Designing a minibinder against a bacterial NlpC/P60 family protein

The target is a bacterial NlpC/P60 family protein.

Target sequence: MKWDDLLTVPYKANGRDMSGMDCYGLVLECCRRNGTPLRDVRYEGTEISADTLSFYTRAVNVRPIESAEAGAIIECEYEGNLHIGFLVDTKTVLHMTYECMRVSPLLAFRHVQFYEVIKK

Starting binder sequence: MEEELRELKEWREELKRQIKLTKQDLKEKEAEEKKEGEPSPLLKKAIIESKEVLFKMKKDLKKTKEKIKEVEKAMQ

Computed backbone of the complex, before any changes:
């Protein structure tokens, strides 16, 4: 499967490769593999908050959409923090958490917003 | 009190709807798993996590039904 090998990737703050990824790093890799690369924002030597991550996601090459689409980004609240994930299909979210990589049904999320990557 | 009971009953029906949709999604994933013979790790994990979500929704529905009974009793 196109994303199966990502299931073994551990959490790593500011991680961007198979040795570790954070929630933004996972979405970046999924978008890259999907042919719709998302602009990376990386902070070395600085603290990154969940709120900061959402701001930078909106400031890059995405736009909001009304419904779930395969290849889209979901922004949500997860365990009290701002969180993002990748829609592998219209009902299924691949996302990285502090504990592990997860594959969750979309219906498990609250306060969701959807974004599509702008092709330019 | 009547507004609280109305809201609880609406939430009960929404949970029933969400449970039905989640069961349908899970059934579709399980059918795809059986069809492939060697299903992908991602599909296997999606099935496991859908079952966990379904369990939580059913637990929430039970709590909501119990709260409705408590409110109805208090209104007598």
């Amino acid at each position: 499967m196109k994303w199966d090998d990502l299931l073994t990737v551990p959490y790593k703050a500011n991680g961007r490769d198979m040795s570790g990824m954070d929630c933004y790093g996972l979405v970046l890799e999924c978008c890259r593999r999907n042919g719709t690369p998302l602009r990376d924002v990386r902070y070395e030597g600085t603290e990154i908050s969940a709120d900061t991550l959402s701001f930078y996601t909106r400031a890059v090459n995405v736009r909001p959409i009304e419904s779930a689409e395969a290849g889209a980004i979901i922004e949500c609240e997860y365990e009290g923090n701002l969180h993002i994930g990748f829609l592998v299909d219209t009902k299924t979210v691949l996302h990285m958490t502090y504990e592990c990589m997860r594959v969750s049904p979309l219906l498990a999320f609250r306060h969701v917003q959807f974004y599509e990557v702008i092709k330019k | 009190m009547e507004e609280e009971l109305r809201e609880l009953k609406e939430w009960r029906e929404e949970l029933k709807r969400q449970i039905k949709l989640t069961k349908q999604d899970l059934k579709e994933k399980e059918a795809e798993e059986k069809k492939e013979g060697e299903p992908s790790p991602l599909l296997k994990k999606a099935i496991i996590e859908s079952k966990e979500v379904l369990f939580k929704m059913k637990k929430d529905l039970k709590k909501t039904k119990e709260k409705i009974k408590e409110v109805e009793k208090a209104m007598q």

All structures here are computed models of the binder with its target, and all binding outcomes are predictions drawn from them, not measurements.

1. The first candidate is K45R, in the binder's second helix, where Lys45 rests against the target's Leu7, Arg102 and Val103. It scores above the starting binder and becomes the working design. Arg45 keeps the Val103 contact and hydrogen-bonds to the backbone of target Met101. Its broad polar tip may suit this strand better than lysine's amine, though the bond itself need not be the cause.

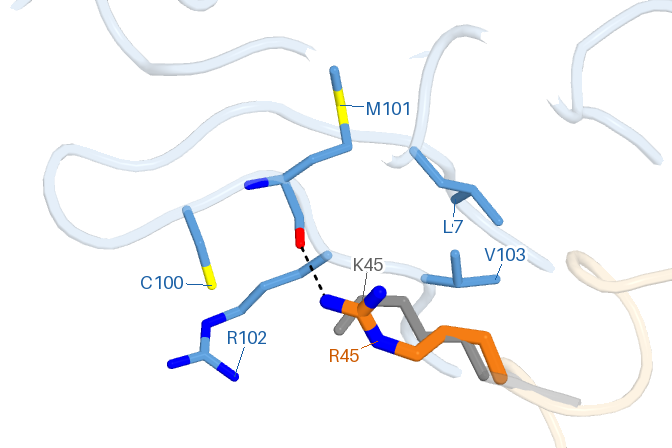
K45R beside target Leu7, Met101, Arg102 and Val103, with the old side chain in gray, the new one in orange and target residues in blue. Dashes in these pictures mark polar contacts in a single prediction; the text follows the consensus of the predictions, so the two can differ.

2. L21Q+P41I+V53L changes three contact points: Leu21 touches target Leu107, Pro41 touches Asp4, and Val53 lies against Pro105 and Ala108. The candidate ranks far worse and is dropped. The binder adopts a different pose, with its Leu53 against the target's Tyr43 and Leu53, while Gln21 only grazes target Arg39 and Ile41 has no stable partner. Disturbing the nonpolar contacts around Pro105 and Leu107 may undermine the original pose.

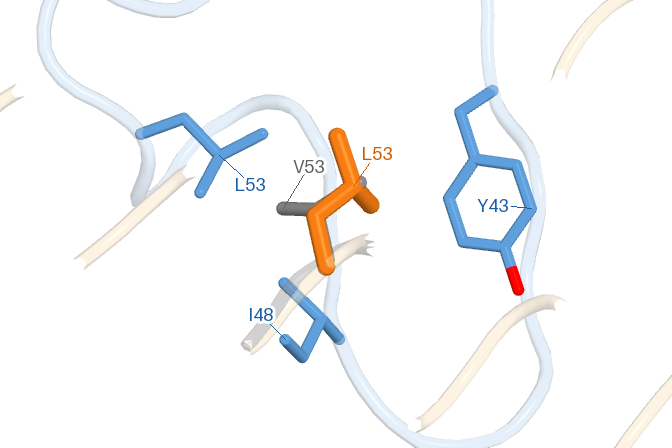
V53L near target Tyr43, Ile48 and Leu53, with the old binder overlaid on the new pose.

3. D25E lengthens an acidic side chain in the first helix that contacts target Lys91. The predicted effect is negative, so Asp25 stays. Glu25 still reaches Lys91, but the pose shifts, perhaps to accommodate the extra carbon.

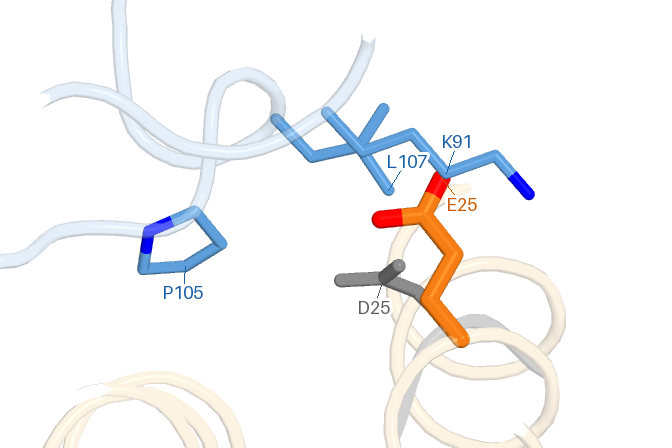
D25E with target Lys91, Pro105 and Leu107.

4. Q18R+E49D involves both helices. Gln18 only brushes target Leu107, while Glu49 lies against Arg102 and Val103 and hydrogen-bonds to the Val103 backbone. The pair ranks higher and is carried forward. Arg18 bonds to the target backbone at Leu107 and Phe109. Asp49 retains the glutamate's contacts and forms a salt bridge with Arg102, as does binder Glu52. These gains apparently outweigh some lost contacts with target Lys91 and Thr92 and the approach of binder Arg45 to the like-charged Arg102, though neither substitution can be credited alone.

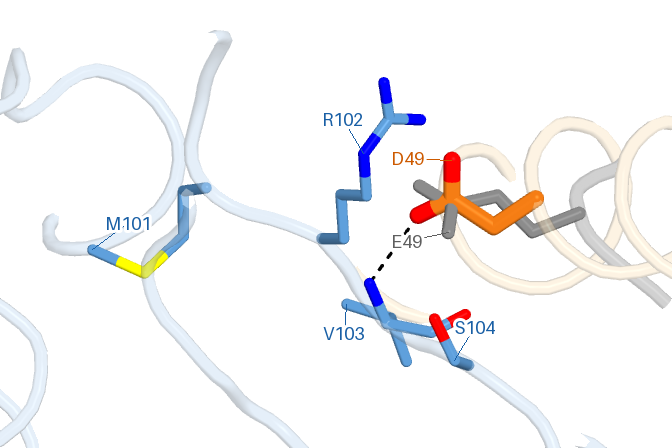
E49D alongside target Met101, Arg102, Val103 and Ser104.

5. In L21F+D49L, phenylalanine replaces the leucine on target Leu107, and leucine replaces the aspartate that engages Arg102 and the Val103 backbone. This candidate scores far below the working design and is set aside. Its placement on the target is too uncertain to read contacts from. Leucine can make neither of the aspartate's polar interactions, which is a plausible cause, but the larger ring at 21 could also matter.

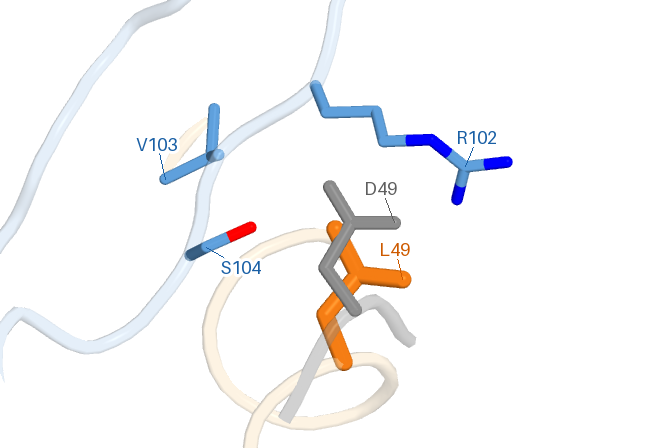
D49L with target Arg102, Val103 and Ser104.

6. L42W enlarges a residue near the start of the second helix, where Leu42 sits against target Trp3 and Val103. The ranking is essentially unchanged, and leucine stays. Trp42 keeps both partners and also reaches target Met1, Asp4, Leu7, Val88 and Leu94, while binder Pro41 loses touch with Asp4. There seems to be room for a large ring here, but the wider contact brings no predicted advantage.

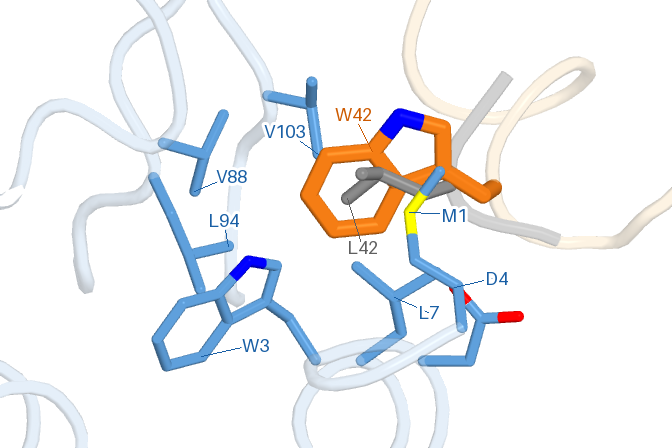
L42W among target Met1, Trp3, Asp4, Leu7, Val88, Leu94 and Val103.

7. Next is M1G+D25E+P41L. The binder's Met1 has no lasting target contact, Asp25 forms a salt bridge with target Lys91, and Pro41 touches Asp4. The combination is superior by the score and becomes the working design. Gly1 remains unengaged, Glu25 lies against Lys91, and binder Lys29 regains a hydrogen bond to target Thr92, although Arg18 and Arg45 lose some packing. Leu41 both touches Asp4 and bonds to it through its backbone. That may help, since proline has no backbone NH to donate, but the substitution is not isolated. D25E, unfavorable alone in candidate 3, may simply be carried along.

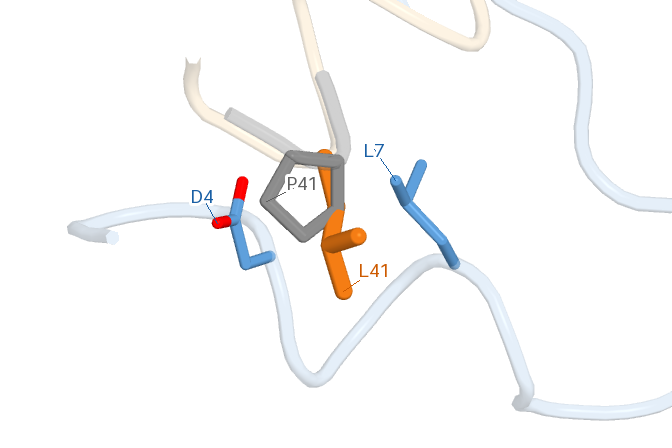
P41L next to target Asp4 and Leu7.

8. R45Q puts a neutral amide in place of the arginine that bonds to the target's Met101 backbone and touches Val103. The two versions score about the same, and Arg45 is retained. Gln45 keeps only the Val103 contact, which suggests that neither the positive charge nor the Met101 bond is essential.

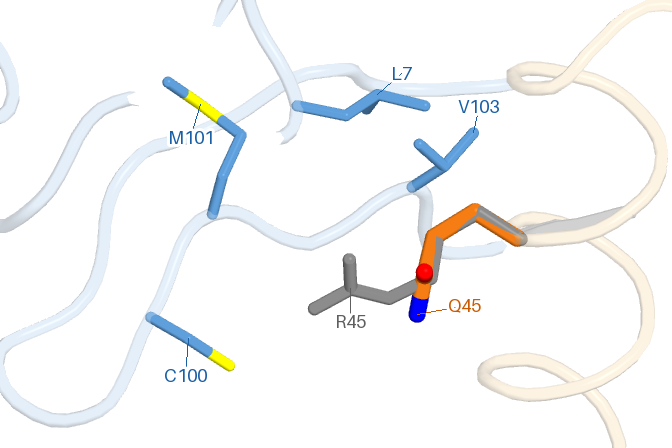
R45Q with target Leu7, Cys100, Met101 and Val103.

9. R45F swaps the same arginine, with its Met101 bond and Val103 contact, for an aromatic ring. It ranks lower and is not kept. Phe45 settles against target Leu7 and Val103, and a few contacts appear nearby, but binder Asp49 gives up its Arg102 contact and Val103 backbone bond while bonding to Ser104. Since glutamine is tolerated, the likelier problem is a bulky nonpolar group unsettling the polar contacts one helical turn away.

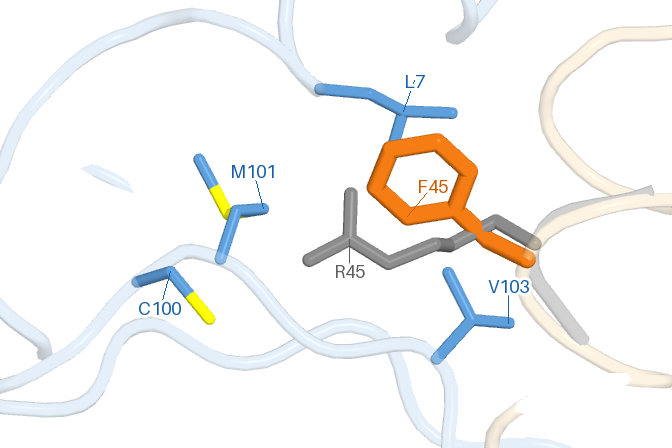
R45F with target Leu7, Cys100, Met101 and Val103.

10. K29L+E52Y+M57Q alters Lys29, which hydrogen-bonds to target Thr92, Glu52, which pairs with Arg102, and Met57, which rests on Leu107. The predicted effect is roughly neutral, so the working design stands. Leu29 finds no steady partner, and binder Glu25 loses target Lys91. Tyr52 leans on Arg102, while Gln57 bonds to the Leu107 backbone. Gains may offset losses, or these positions may contribute little individually.

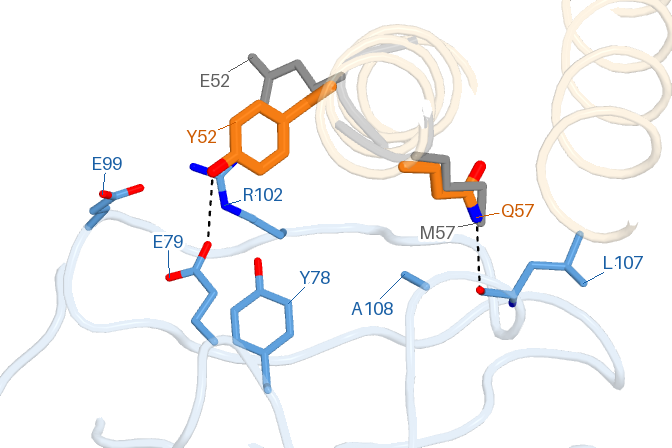
E52Y and M57Q with target residues including Arg102, Leu107 and Ala108.

11. W11R+E25D changes the first helix, where Trp11 lies against target Arg110 and Glu25 against Lys91. The result is inferior by the score, and neither substitution is kept. Asp25 and binder Glu28 both form salt bridges with Lys91, but Arg11 brings a positive charge close to Arg110. Trading an aromatic contact for repulsion probably costs more than the bridges return, although the two substitutions are not separated here.

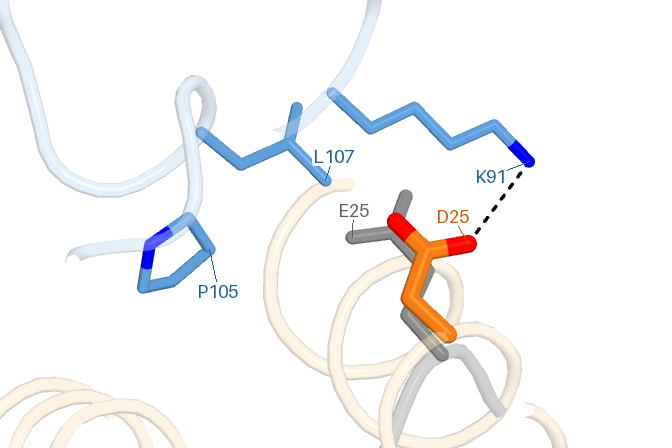
E25D with target Lys91, Pro105 and Leu107.

12. S40E+E52A replaces Ser40, a loop residue that skims target Met1 and Asp4, and Glu52, the salt-bridge partner of Arg102. The candidate ranks about level with the working design and is not adopted. Glu40 bonds to the target's Met1 backbone but sits near the negative Asp4, and Ala52 makes no consistent contact. Together with candidate 10, this suggests that the Glu52 salt bridge is dispensable.

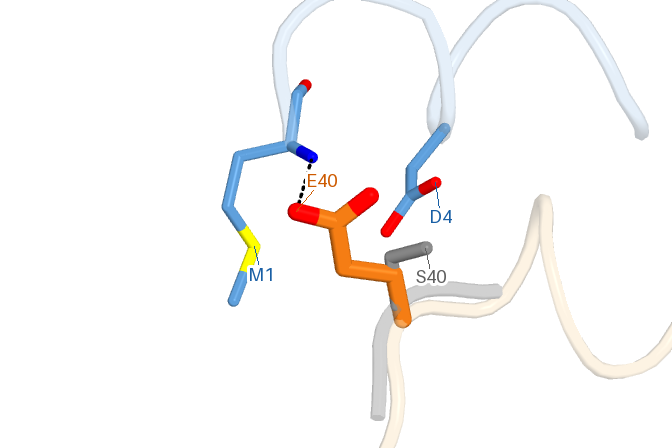
S40E beside target Met1 and Asp4.

13. In T22F+R45I, the outgoing residues are Thr22, in light contact with target Pro105 and Leu107, and Arg45, on Met101 and Val103. The predicted effect is strongly negative, and the pair is discarded. Phe22 meets Pro105 and Ile45 meets Leu7 and Val103, while the first helix loses its Leu21 contact with Leu107 and its Lys29 bond to Thr92. The new ring may displace that helix, and a nonpolar residue at 45 may add to the cost.

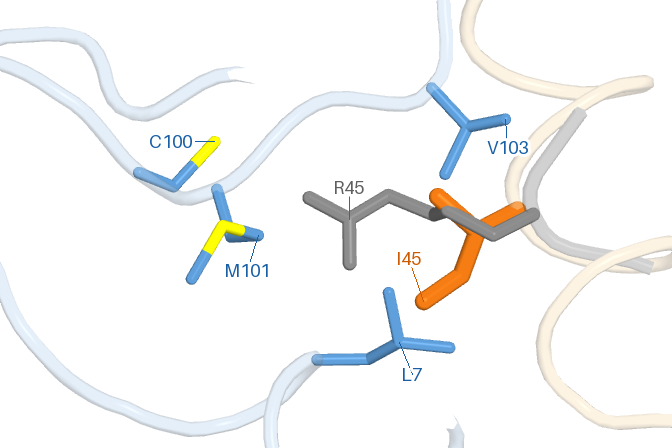
R45I with target Leu7, Cys100, Met101 and Val103.

14. R18Y+L42Y+D49L spans much of the interface. Arg18 bonds to the target backbone at Leu107 and Phe109, Leu42 contacts Trp3, Asp4 and Val103, and Asp49 engages Arg102 and Val103. The candidate ranks much lower and goes no further. No reliable pose emerges, so contacts cannot explain the result. It shares D49L with candidate 5, which casts suspicion on losing the aspartate without proving the case.

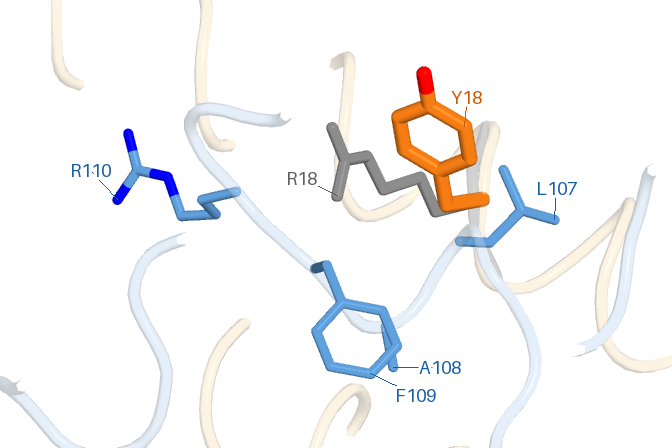
R18Y near target Leu107, Ala108, Phe109 and Arg110, with the variant overlaid on the earlier design's pose.

15. M57Y exchanges the second-helix methionine that rests on target Leu107 for tyrosine. The ranking hardly moves, and Met57 remains. Tyr57 preserves that contact and adds hydrogen bonds to the target backbone at Leu107 and Ala108. Such bonds may only replace ones these groups would otherwise make with water.

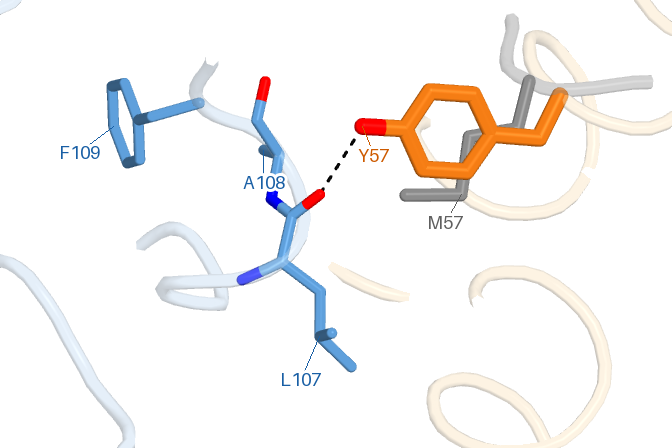
M57Y beside target Leu107, Ala108 and Phe109.

16. R18W+E25V+V53T changes the arginine bonded to the target's Leu107 and Phe109 backbone, the glutamate on Lys91, and the valine on Pro105 and Ala108. It is far inferior by the score and is left behind. Trp18 lies against target Arg110 without the backbone bonds, and Val25 disengages, though binder Glu28 picks up a salt bridge with Lys91. Thr53 keeps the valine's partners but brings a hydroxyl to a nonpolar patch. Any of the three could contribute.

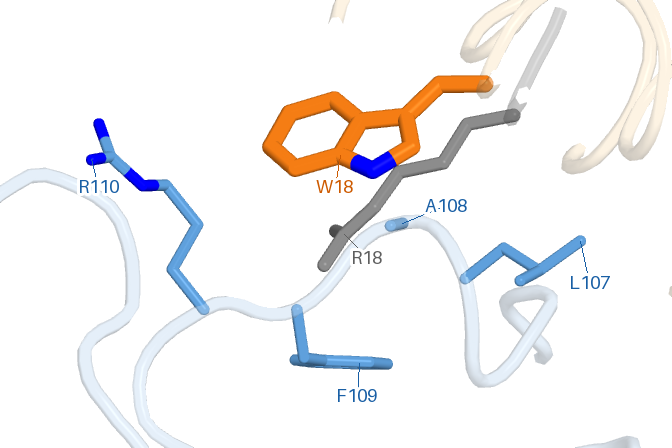
R18W with target Leu107, Ala108, Phe109 and Arg110.

17. S40H+R45Y replaces the serine at the fringe of target Met1 and Asp4 and the arginine on Met101 and Val103. It scores far below the working design and is rejected. His40 only grazes Asp4, while Tyr45 sits against target Leu7 and Val103. Binder Asp49 trades its Arg102 contact for Ser104, and the bonds from Lys29 to target Thr92 and from Leu41 to Asp4 disappear. The resemblance to R45F points toward the ring at 45, though His40 may play a part.

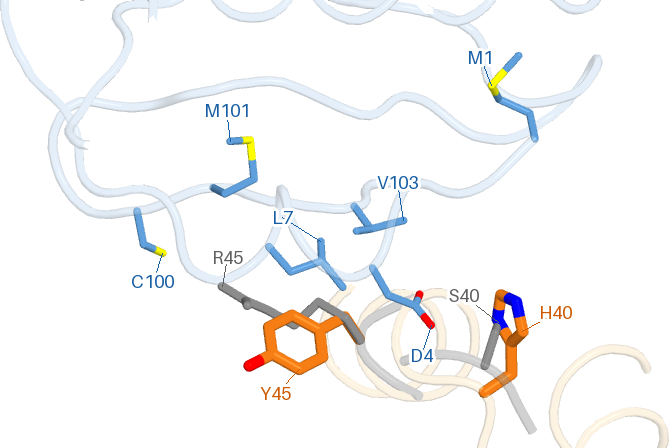
R45Y and S40H with target Met1, Asp4, Leu7, Met101 and Val103.

The best design overall is candidate 7, which carries M1G+Q18R+D25E+P41L+K45R+E49D. It ranks far better than the starting binder, and its interface is predicted with confidence.

Final binder sequence: GEEELRELKEWREELKRRIKLTKQELKEKEAEEKKEGEPSLLLKRAIIDSKEVLFKMKKDLKKTKEKIKEVEKAMQ

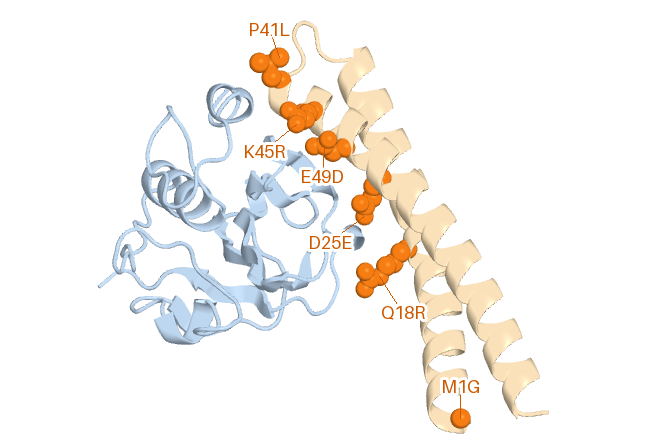
The final complex, with the target in pale blue, the binder in pale orange and the side chains that differ from the start as orange spheres.

The predictions favor a binder that meets the target's exposed backbone with polar side chains. Along the target strand from Met101 to Val103, that means an acidic residue at binder position 49, aspartate in the best design, and arginine or glutamine at 45. At the target's Leu107 and Phe109 backbone, it means arginine at 18. The evidence for 18 and 49 comes only from combined substitutions, so it is less direct than that for 45.

Around these, the favored designs keep nonpolar contacts: binder Leu42 and Ala46 on target Val103, with Leu42 also on Trp3, Leu21 on Leu107, Val53 on Pro105 and Ala108, and Trp11 against Arg110. Leucine at 41 leaves the backbone free to bond with target Asp4. An acidic residue at 25 faces Lys91, with no consistent preference for its length. Positions 29, 40, 52 and 57 tolerate some change, and 42 accepts tryptophan, but extra contacts there bring no predicted gain.

The predictions disfavor aromatic or nonpolar residues at 45. Judging from the combinations, they also argue against leucine at 49, aromatic replacements for Arg18, a positive charge at 11, and added bulk or polarity at 21, 22 and 53, where the binder meets the target's nonpolar patch around Pro105 and Leu107.